Reshaping a nanobody against a DUF2384 protein

A histidine sits on a helix of the DUF2384 domain-containing protein from a Gammaproteobacteria bacterium, offering a ring that can both pack against side chains and form hydrogen bonds. Charged neighbours and an adjoining loop help make up the site addressed by this nanobody. All structures and binding outcomes here are computed, not measured.

Target sequence: MSANLMQVLGGRQVFGARAHRVDLLAEIERGLPIKAYERVAHTLALSPDEEDRLLQVSLRTRARWKRRSRLDPAVSDRVARLARILALAEEVLEDRSHAVGWLREPSESLGGRRPLEVLATDAGAEKVSNLLYQMEYGLYA

Starting nanobody: QVQLVESGGALVQPGGSLRLSCAASGFTDTELALRWYRQAPGKEREWVAGMALAIGVTSYEDSVKGRFTISRDDARNTVYLQMNSLKPEDTAVYYCNVNDGKEYWGQGTQVTVSS

Folding the sequences together gives this model.
């Protein structure tokens, strides 16, 4: 799980040569690099409305980042949440394109909501994780 | 150095179609998104659509969903915005954008939808 998480956050492209020894917990607490945010948002093809809703990123927040070059810790935690779910979806579906597609399509198990929509909270992320584990069990059982 | 050049803007009648092009080059990181924005006179620039370049996944602003389609020709390093069922409110300068930690913008191409 954690190795794919680093890749979703951008790996060497974002963290450079130190990527293999990064303490992600400490990085999230301190603030992830802005490039990690952009990598996750780009990979999920997030619209500005989705960025605001899922990551709580306003124009004022972005202005603050430009001065500091790093994300706020709270935004970093939300980015890491999306990254963990994407990493799990990639693992289960064995394809990044299928994983992103699945996250963006309505799900009967979520009452017609998209998995991506419920990732604004830890509770939603847990529900999506459980769906992915159920799919993996069914794929191999 | 990232370079973005938009083209294809024109005057069209309501209900018409138009295809915009964004010639994009200079990427050192292939895991980027290319996004289309537009700016109508007197308004702020607004996001229209985006494509995750590595995997081809797209997303659209609600008012253009079903009418606009973003696509890519890898051989030509060109991303297209196919705009169908055009309305007067689609009148704007259209820009393509890439952000790899720094934002890059093209110069824009004018689309006018008028009777």
């Amino acid at each position: 799980m954690s190795a794919n998480l680093m890749q979703v956050l951008g790996g060497r492209q974002v963290f450079g040569a130190r990527a293999h020894r990064v303490d992600l917990l400490a990085e999230i607490e301190r603030g992830l690099p802005i490039k990690a945010y952009e990598r996750v948002a780009h990979t999920l093809a997030l619209s500005p409305d989705e960025e605001d809703r899922l990551l709580q990123v306003s124009l004022r927040t972005r202005a603050r980042w430009k001065r500091r070059s790093r994300l706020d810790p709270a935004v970093s935690d939300r980015v890491a949440r999306l990254a963990r779910i994407l990493a799990l979806a990639e693992e289960v579906l064995e394809d990044r394109s299928h994983a992103v597609g699945w996250l963006r399509e309505p799900s009967e198990s979520l009452g017609g909501r998209r998995p991506l929509e419920v990732l604004a909270t830890d509770a939603g992320a847990e529900k999506v994780s459980n769906l992915l584990y159920q799919m993996e069990y069914g794929l191999y059982a | 150095q990232v370079q973005l050049v938009e083209s294809g803007g024109a005057l069209v009648q309501p209900g018409g179609s138009l295809r915009l092009s964004c010639a994009a080059s200079g990427f050192t990181d292939t895991e980027l998104a290319l996004r289309w924005y537009r700016q109508a006179p007197g308004k702020e620039r607004e996001w229209v659509a985006g494509m995750a370049l590595a995997i081809g996944v797209t997303s659209y602003e609600d008012s253009v969903k079903g009418r606009f389609t973003i696509s890519r020709d890898d051989a030509r390093n060109t991303v297209y915005l196919q705009m169908n069922s055009l309305k007067p409110e689609d009148t704007a300068v259209y820009y393509c954008n890439v952000n790899d930690g720094k934002e890059y913008w093209g110069q824009g191409t004018q689309v006018t939808v008028s009777s």

Numbering is sequential along each chain, not an antibody scheme. The histidine is target His42, and binder Ala33 lies against it. Each trial alters the nanobody's binding loops (CDR1, CDR2 and CDR3) and is compared with the baseline, the best design so far. Changes carry forward only when a variant becomes the baseline.

Q: What does S59I in CDR2 do?

A: Predicted binding is greatly reduced. Binder Ser59 hydrogen-bonds to the backbone of target Ala45, and with isoleucine no reliable pose emerges. The larger, branched side chain may not fit beside that loop.

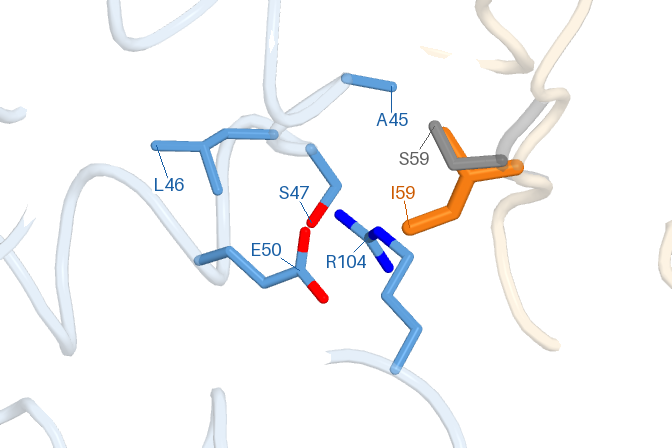
S59I near target Ala45 and Arg104, with the old side chain gray, the new one orange and target residues blue. Dashes in these pictures mark polar contacts in a single prediction; the discussion ignores those that don't recur across predictions.

Q: How does G101S in CDR3 fare?

A: It is predicted to bind much better and becomes the baseline. Glycine grazes target Lys35, while serine grazes both Lys35 and Glu38. Binder Glu31 loses its salt bridge to target Arg96, and binder Asn99 loses its hydrogen bond and packing with target Glu38. These contacts do not explain the gain.

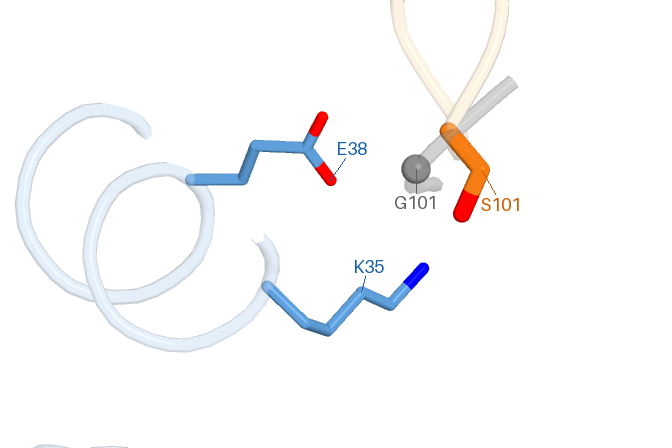
G101S beside target Lys35 and Glu38.

Q: What about L32I in CDR1 with S59R in CDR2?

A: The pair is predicted to be very damaging. Binder Leu32 only brushes target His42, while Ser59 bonds to the target loop. The variant cannot be placed confidently. Crowding at 59 is again plausible, though either change could be responsible.

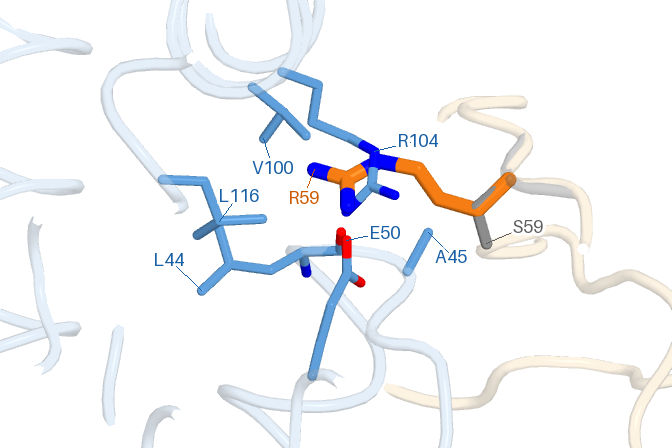
S59R laid onto the baseline pose, near target Ala45, Glu50 and Arg104.

Q: What follows from E31D and A33P in CDR1, plus T58F and S59G in CDR2?

A: Binding is far less likely, by the model. In the baseline, binder Glu31 and Ala33 rest on target Arg39 and His42, binder Thr58 skims target Arg104, and binder Ser59 makes its hydrogen bond. No dependable pose remains. Proline and glycine both alter backbone preferences, so the loops may change shape.

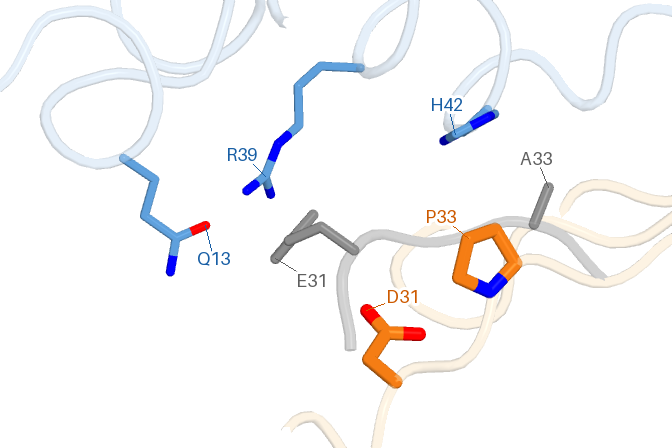
E31D and A33P laid onto the baseline pose, near target Gln13, Arg39 and His42.

Q: And E31I and L32S in CDR1, with N99D and D100P in CDR3?

A: Predicted binding falls sharply. The changes replace the binder's Glu31 against target Arg39, its Asp100 salt-bridged to target Lys35, and two residues lightly touching target His42. With no trustworthy new pose, the cause cannot be singled out.

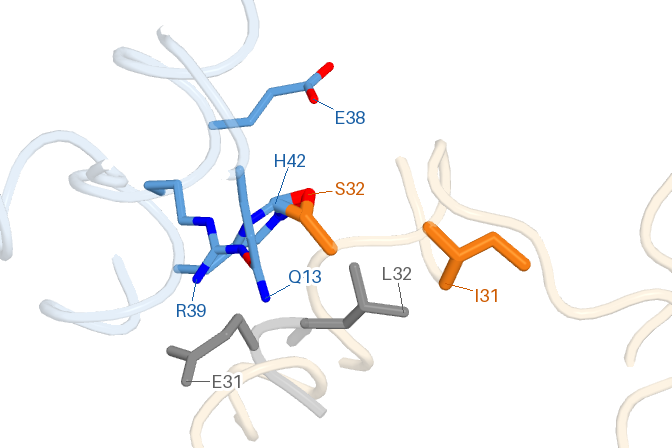
L32S and E31I near target Glu38, Arg39 and His42.

Q: How do A33L, I55V, V57I and N99G, spread over all three loops, act together?

A: Predicted binding is strongly reduced. Binder Leu33 adds target Ala45 to its His42 contact, and binder Ile57 stays on target Val100, but the shorter Val55 loses its packing there while gaining a backbone hydrogen bond to target Ser97. Binder Gly99 makes no lasting contact. Elsewhere, binder Arg35 loses its salt bridge to target Glu51, and binder Asp100 bonds to target His42 but presses against the like-charged Glu38. Poorer charge pairing and lost packing may outweigh the new bonds.

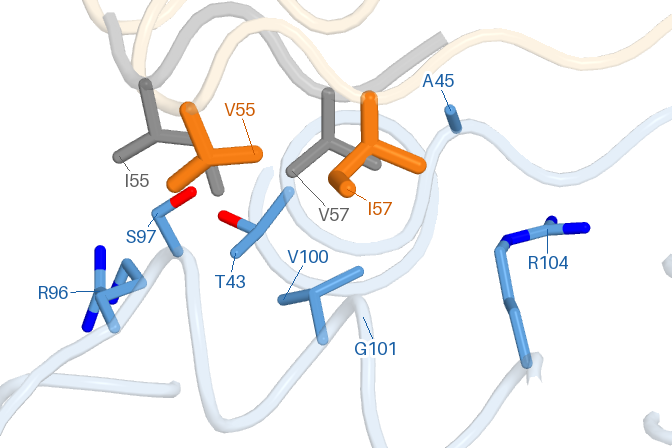
I55V and V57I near target Arg96, Ser97 and Val100.

Q: What happens with D29N in CDR1 and D100I in CDR3?

A: This variant is predicted to bind much worse. Binder Asp29 and Asp100 form salt bridges with target Arg39 and Lys35. Both replacements are neutral, and the model finds no convincing pose, suggesting that at least one charge pair matters.

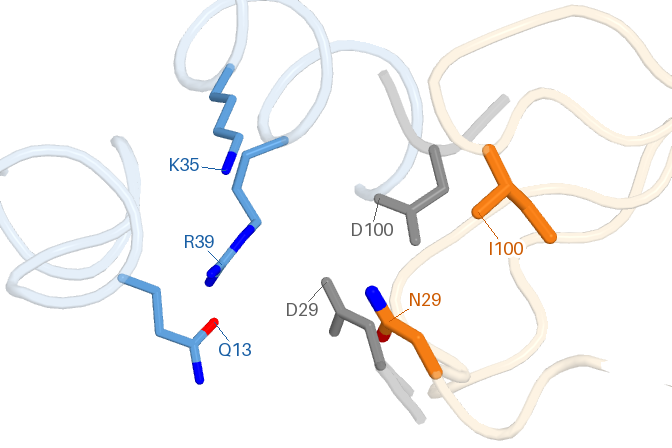
D29N and D100I near target Lys35 and Arg39.

Q: What does D29S in CDR1 do alone?

A: It is predicted to diminish binding greatly. The salt bridge to target Arg39 disappears, and serine finds no lasting contact. This isolated change suggests that the target's arginine needs an acidic partner here.

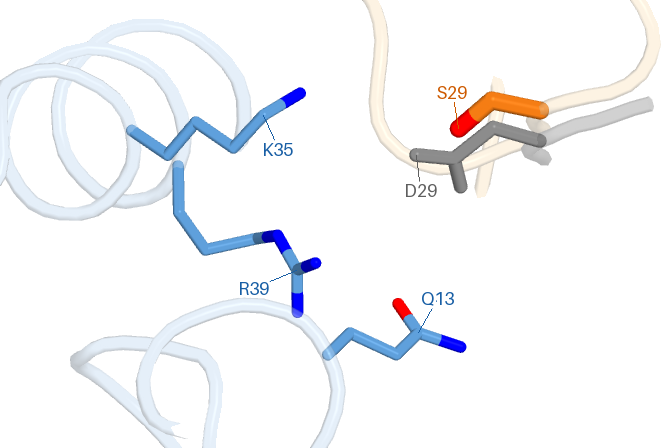
D29S near target Gln13, Lys35 and Arg39.

Q: What if D29S comes with A52W in CDR2, and D100Y and S101V in CDR3?

A: The design is far less likely to bind, by the model, and sits in a different pose. Binder Ala52 rests on target Thr43, whereas tryptophan lies against target Gln134, Met135 and Leu139. Both aspartate salt bridges vanish, binder Ser29 bonds to target Glu108, and the new CDR3 residues find no steady partner. The bulky ring may not fit the original site, which also loses charged anchors.

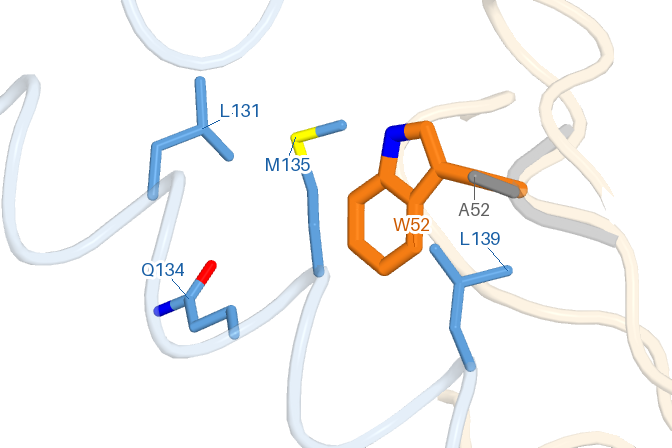
A52W near target Gln134, Met135 and Leu139, with the baseline laid onto the new pose.

Q: What comes of T30N and A33Q in CDR1, with N99Y and S101G in CDR3?

A: Predicted binding is improved, and this becomes the baseline, with glycine back at 101. Binder Gln33 keeps alanine's contact with target His42, reaches Ala45 and hydrogen-bonds to the Leu46 backbone. Binder Tyr99 lies against target Glu38 and Arg62, where asparagine only skimmed the surface. Binder Arg35 gains contacts with target Leu46 and Pro48, and binder Val57 with target Ser97. Positions 30 and 101 hold no steady contact, so the longer side chains at 33 and 99 are plausible contributors, though neither is tested alone.

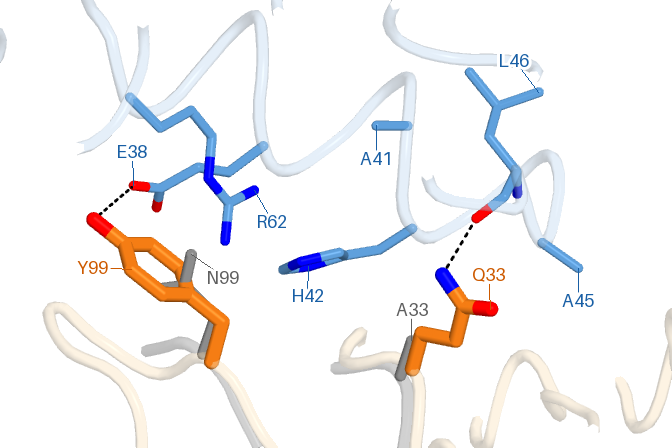
A33Q and N99Y near target Glu38, His42, Leu46 and Arg62.

Q: How does V57Y in CDR2 fare?

A: It is predicted to be highly damaging. Valine nestles against target Ser97 and Val100, while tyrosine lies against target Arg104 instead. Binder Arg35, Ala52 and Tyr99 also lose packing, suggesting that the large ring nudges the wider interface out of place.

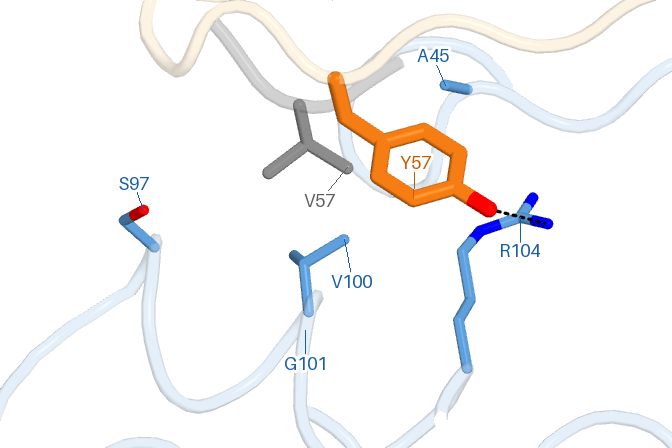
V57Y near target Ser97, Val100 and Arg104.

Q: What about Q33L in CDR1 with K102D in CDR3?

A: Predicted binding is essentially unchanged, so the baseline stays. Leucine still rests on target His42 and Ala45 but lacks glutamine's hydrogen bond, which may therefore be dispensable. Neither residue at binder position 102 steadily touches the target, and binder Ala52 loses its packing against target Thr43.

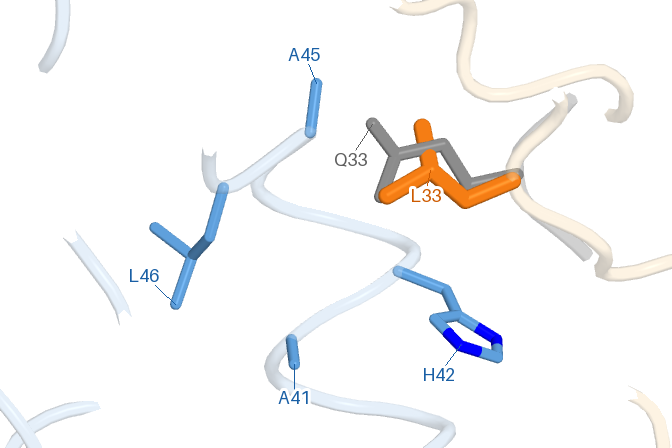
Q33L near target His42, Ala45 and Leu46.

Q: And Q33L with S59A in CDR2?

A: The pair is predicted to be tolerated, with no clear gain, and is not kept. Leucine again preserves the packing at 33, while binder Ala59 only brushes target Ala45 and Arg104. Both positions give up hydrogen bonds to the target loop. Binder Tyr99 loses its packing against target Arg62, perhaps offset by binder Arg35 no longer sitting near that like charge.

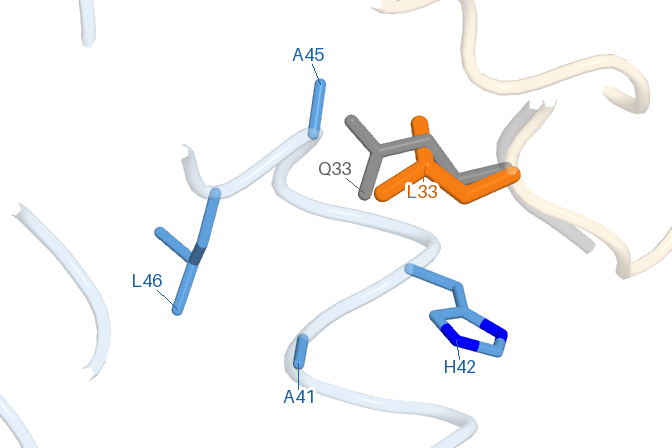
Q33L beside target Ala41, His42, Ala45 and Leu46.

Q: What do S59A and K102D do together?

A: They are predicted to boost binding, giving a new baseline. Binder Ala59 again forgoes the bond to target Ala45, but binder Asp102 now forms a salt bridge with target Lys66, where lysine had no partner. Binder Tyr99 gains packing and a backbone hydrogen bond with target His42, while binder Glu31 loses a salt bridge to target Arg39. The new charge pair may help, but neither change brings a gain alongside Q33L, so the benefit seems to depend on context.

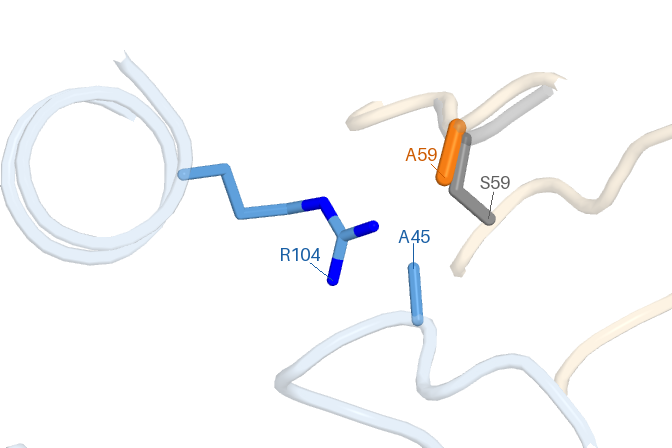
S59A near target Ala45 and Arg104.

Q: What results from Q33R, I55W, V57P and D100A, across the three loops?

A: The variant is predicted to bind far worse. The changes replace the binder's Gln33 against target His42, its Ile55 and Val57 against target Val100, and its Asp100 paired with target Lys35. No reliable pose is found. Added bulk, a constrained backbone and the missing charge could each contribute.

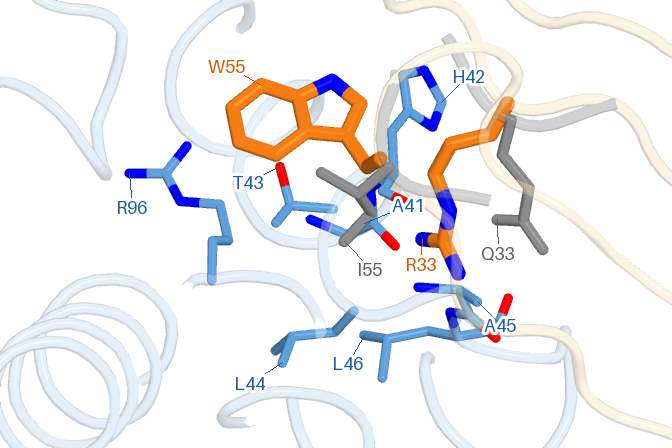
I55W and Q33R laid onto the baseline pose, near target His42, Ala45 and Arg96.

The best design overall carries T30N, A33Q, S59A, N99Y and K102D. It is predicted to bind far better than the starting nanobody, with a confidently modelled interface.

Final nanobody: QVQLVESGGALVQPGGSLRLSCAASGFTDNELQLRWYRQAPGKEREWVAGMALAIGVTAYEDSVKGRFTISRDDARNTVYLQMNSLKPEDTAVYYCNVYDGDEYWGQGTQVTVSS

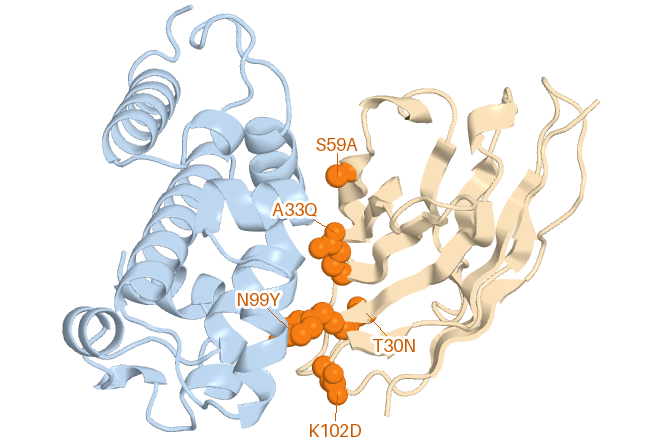
The final complex, with the target pale blue, the binder pale orange and side chains that differ from the start as orange spheres.

What does this target want from a binder? The predictions favor acidic side chains facing its basic residues. The clearest case is binder Asp29 with target Arg39, while binder Asp100, Asp102 and Glu103 pair with target Lys35, Lys66 and Arg62. Binder Arg35 supplies the opposite charge for target Glu51.

Around target His42, they favor glutamine at binder position 33, with leucine apparently tolerated, and tyrosine at 99. The binder's aliphatic Ile55 and Val57 cover target Ser97 and Val100, and its aromatic framework residues Tyr37 and Trp47 cover target Pro48. At binder position 59, a small side chain such as alanine or serine seems to matter more than a hydrogen bond. The predictions argue against removing the charge at 29 or adding bulk at 57 or 59 and, less certainly because those changes come in groups, against loop prolines, tryptophan at 52 or 55, and losing Asp100.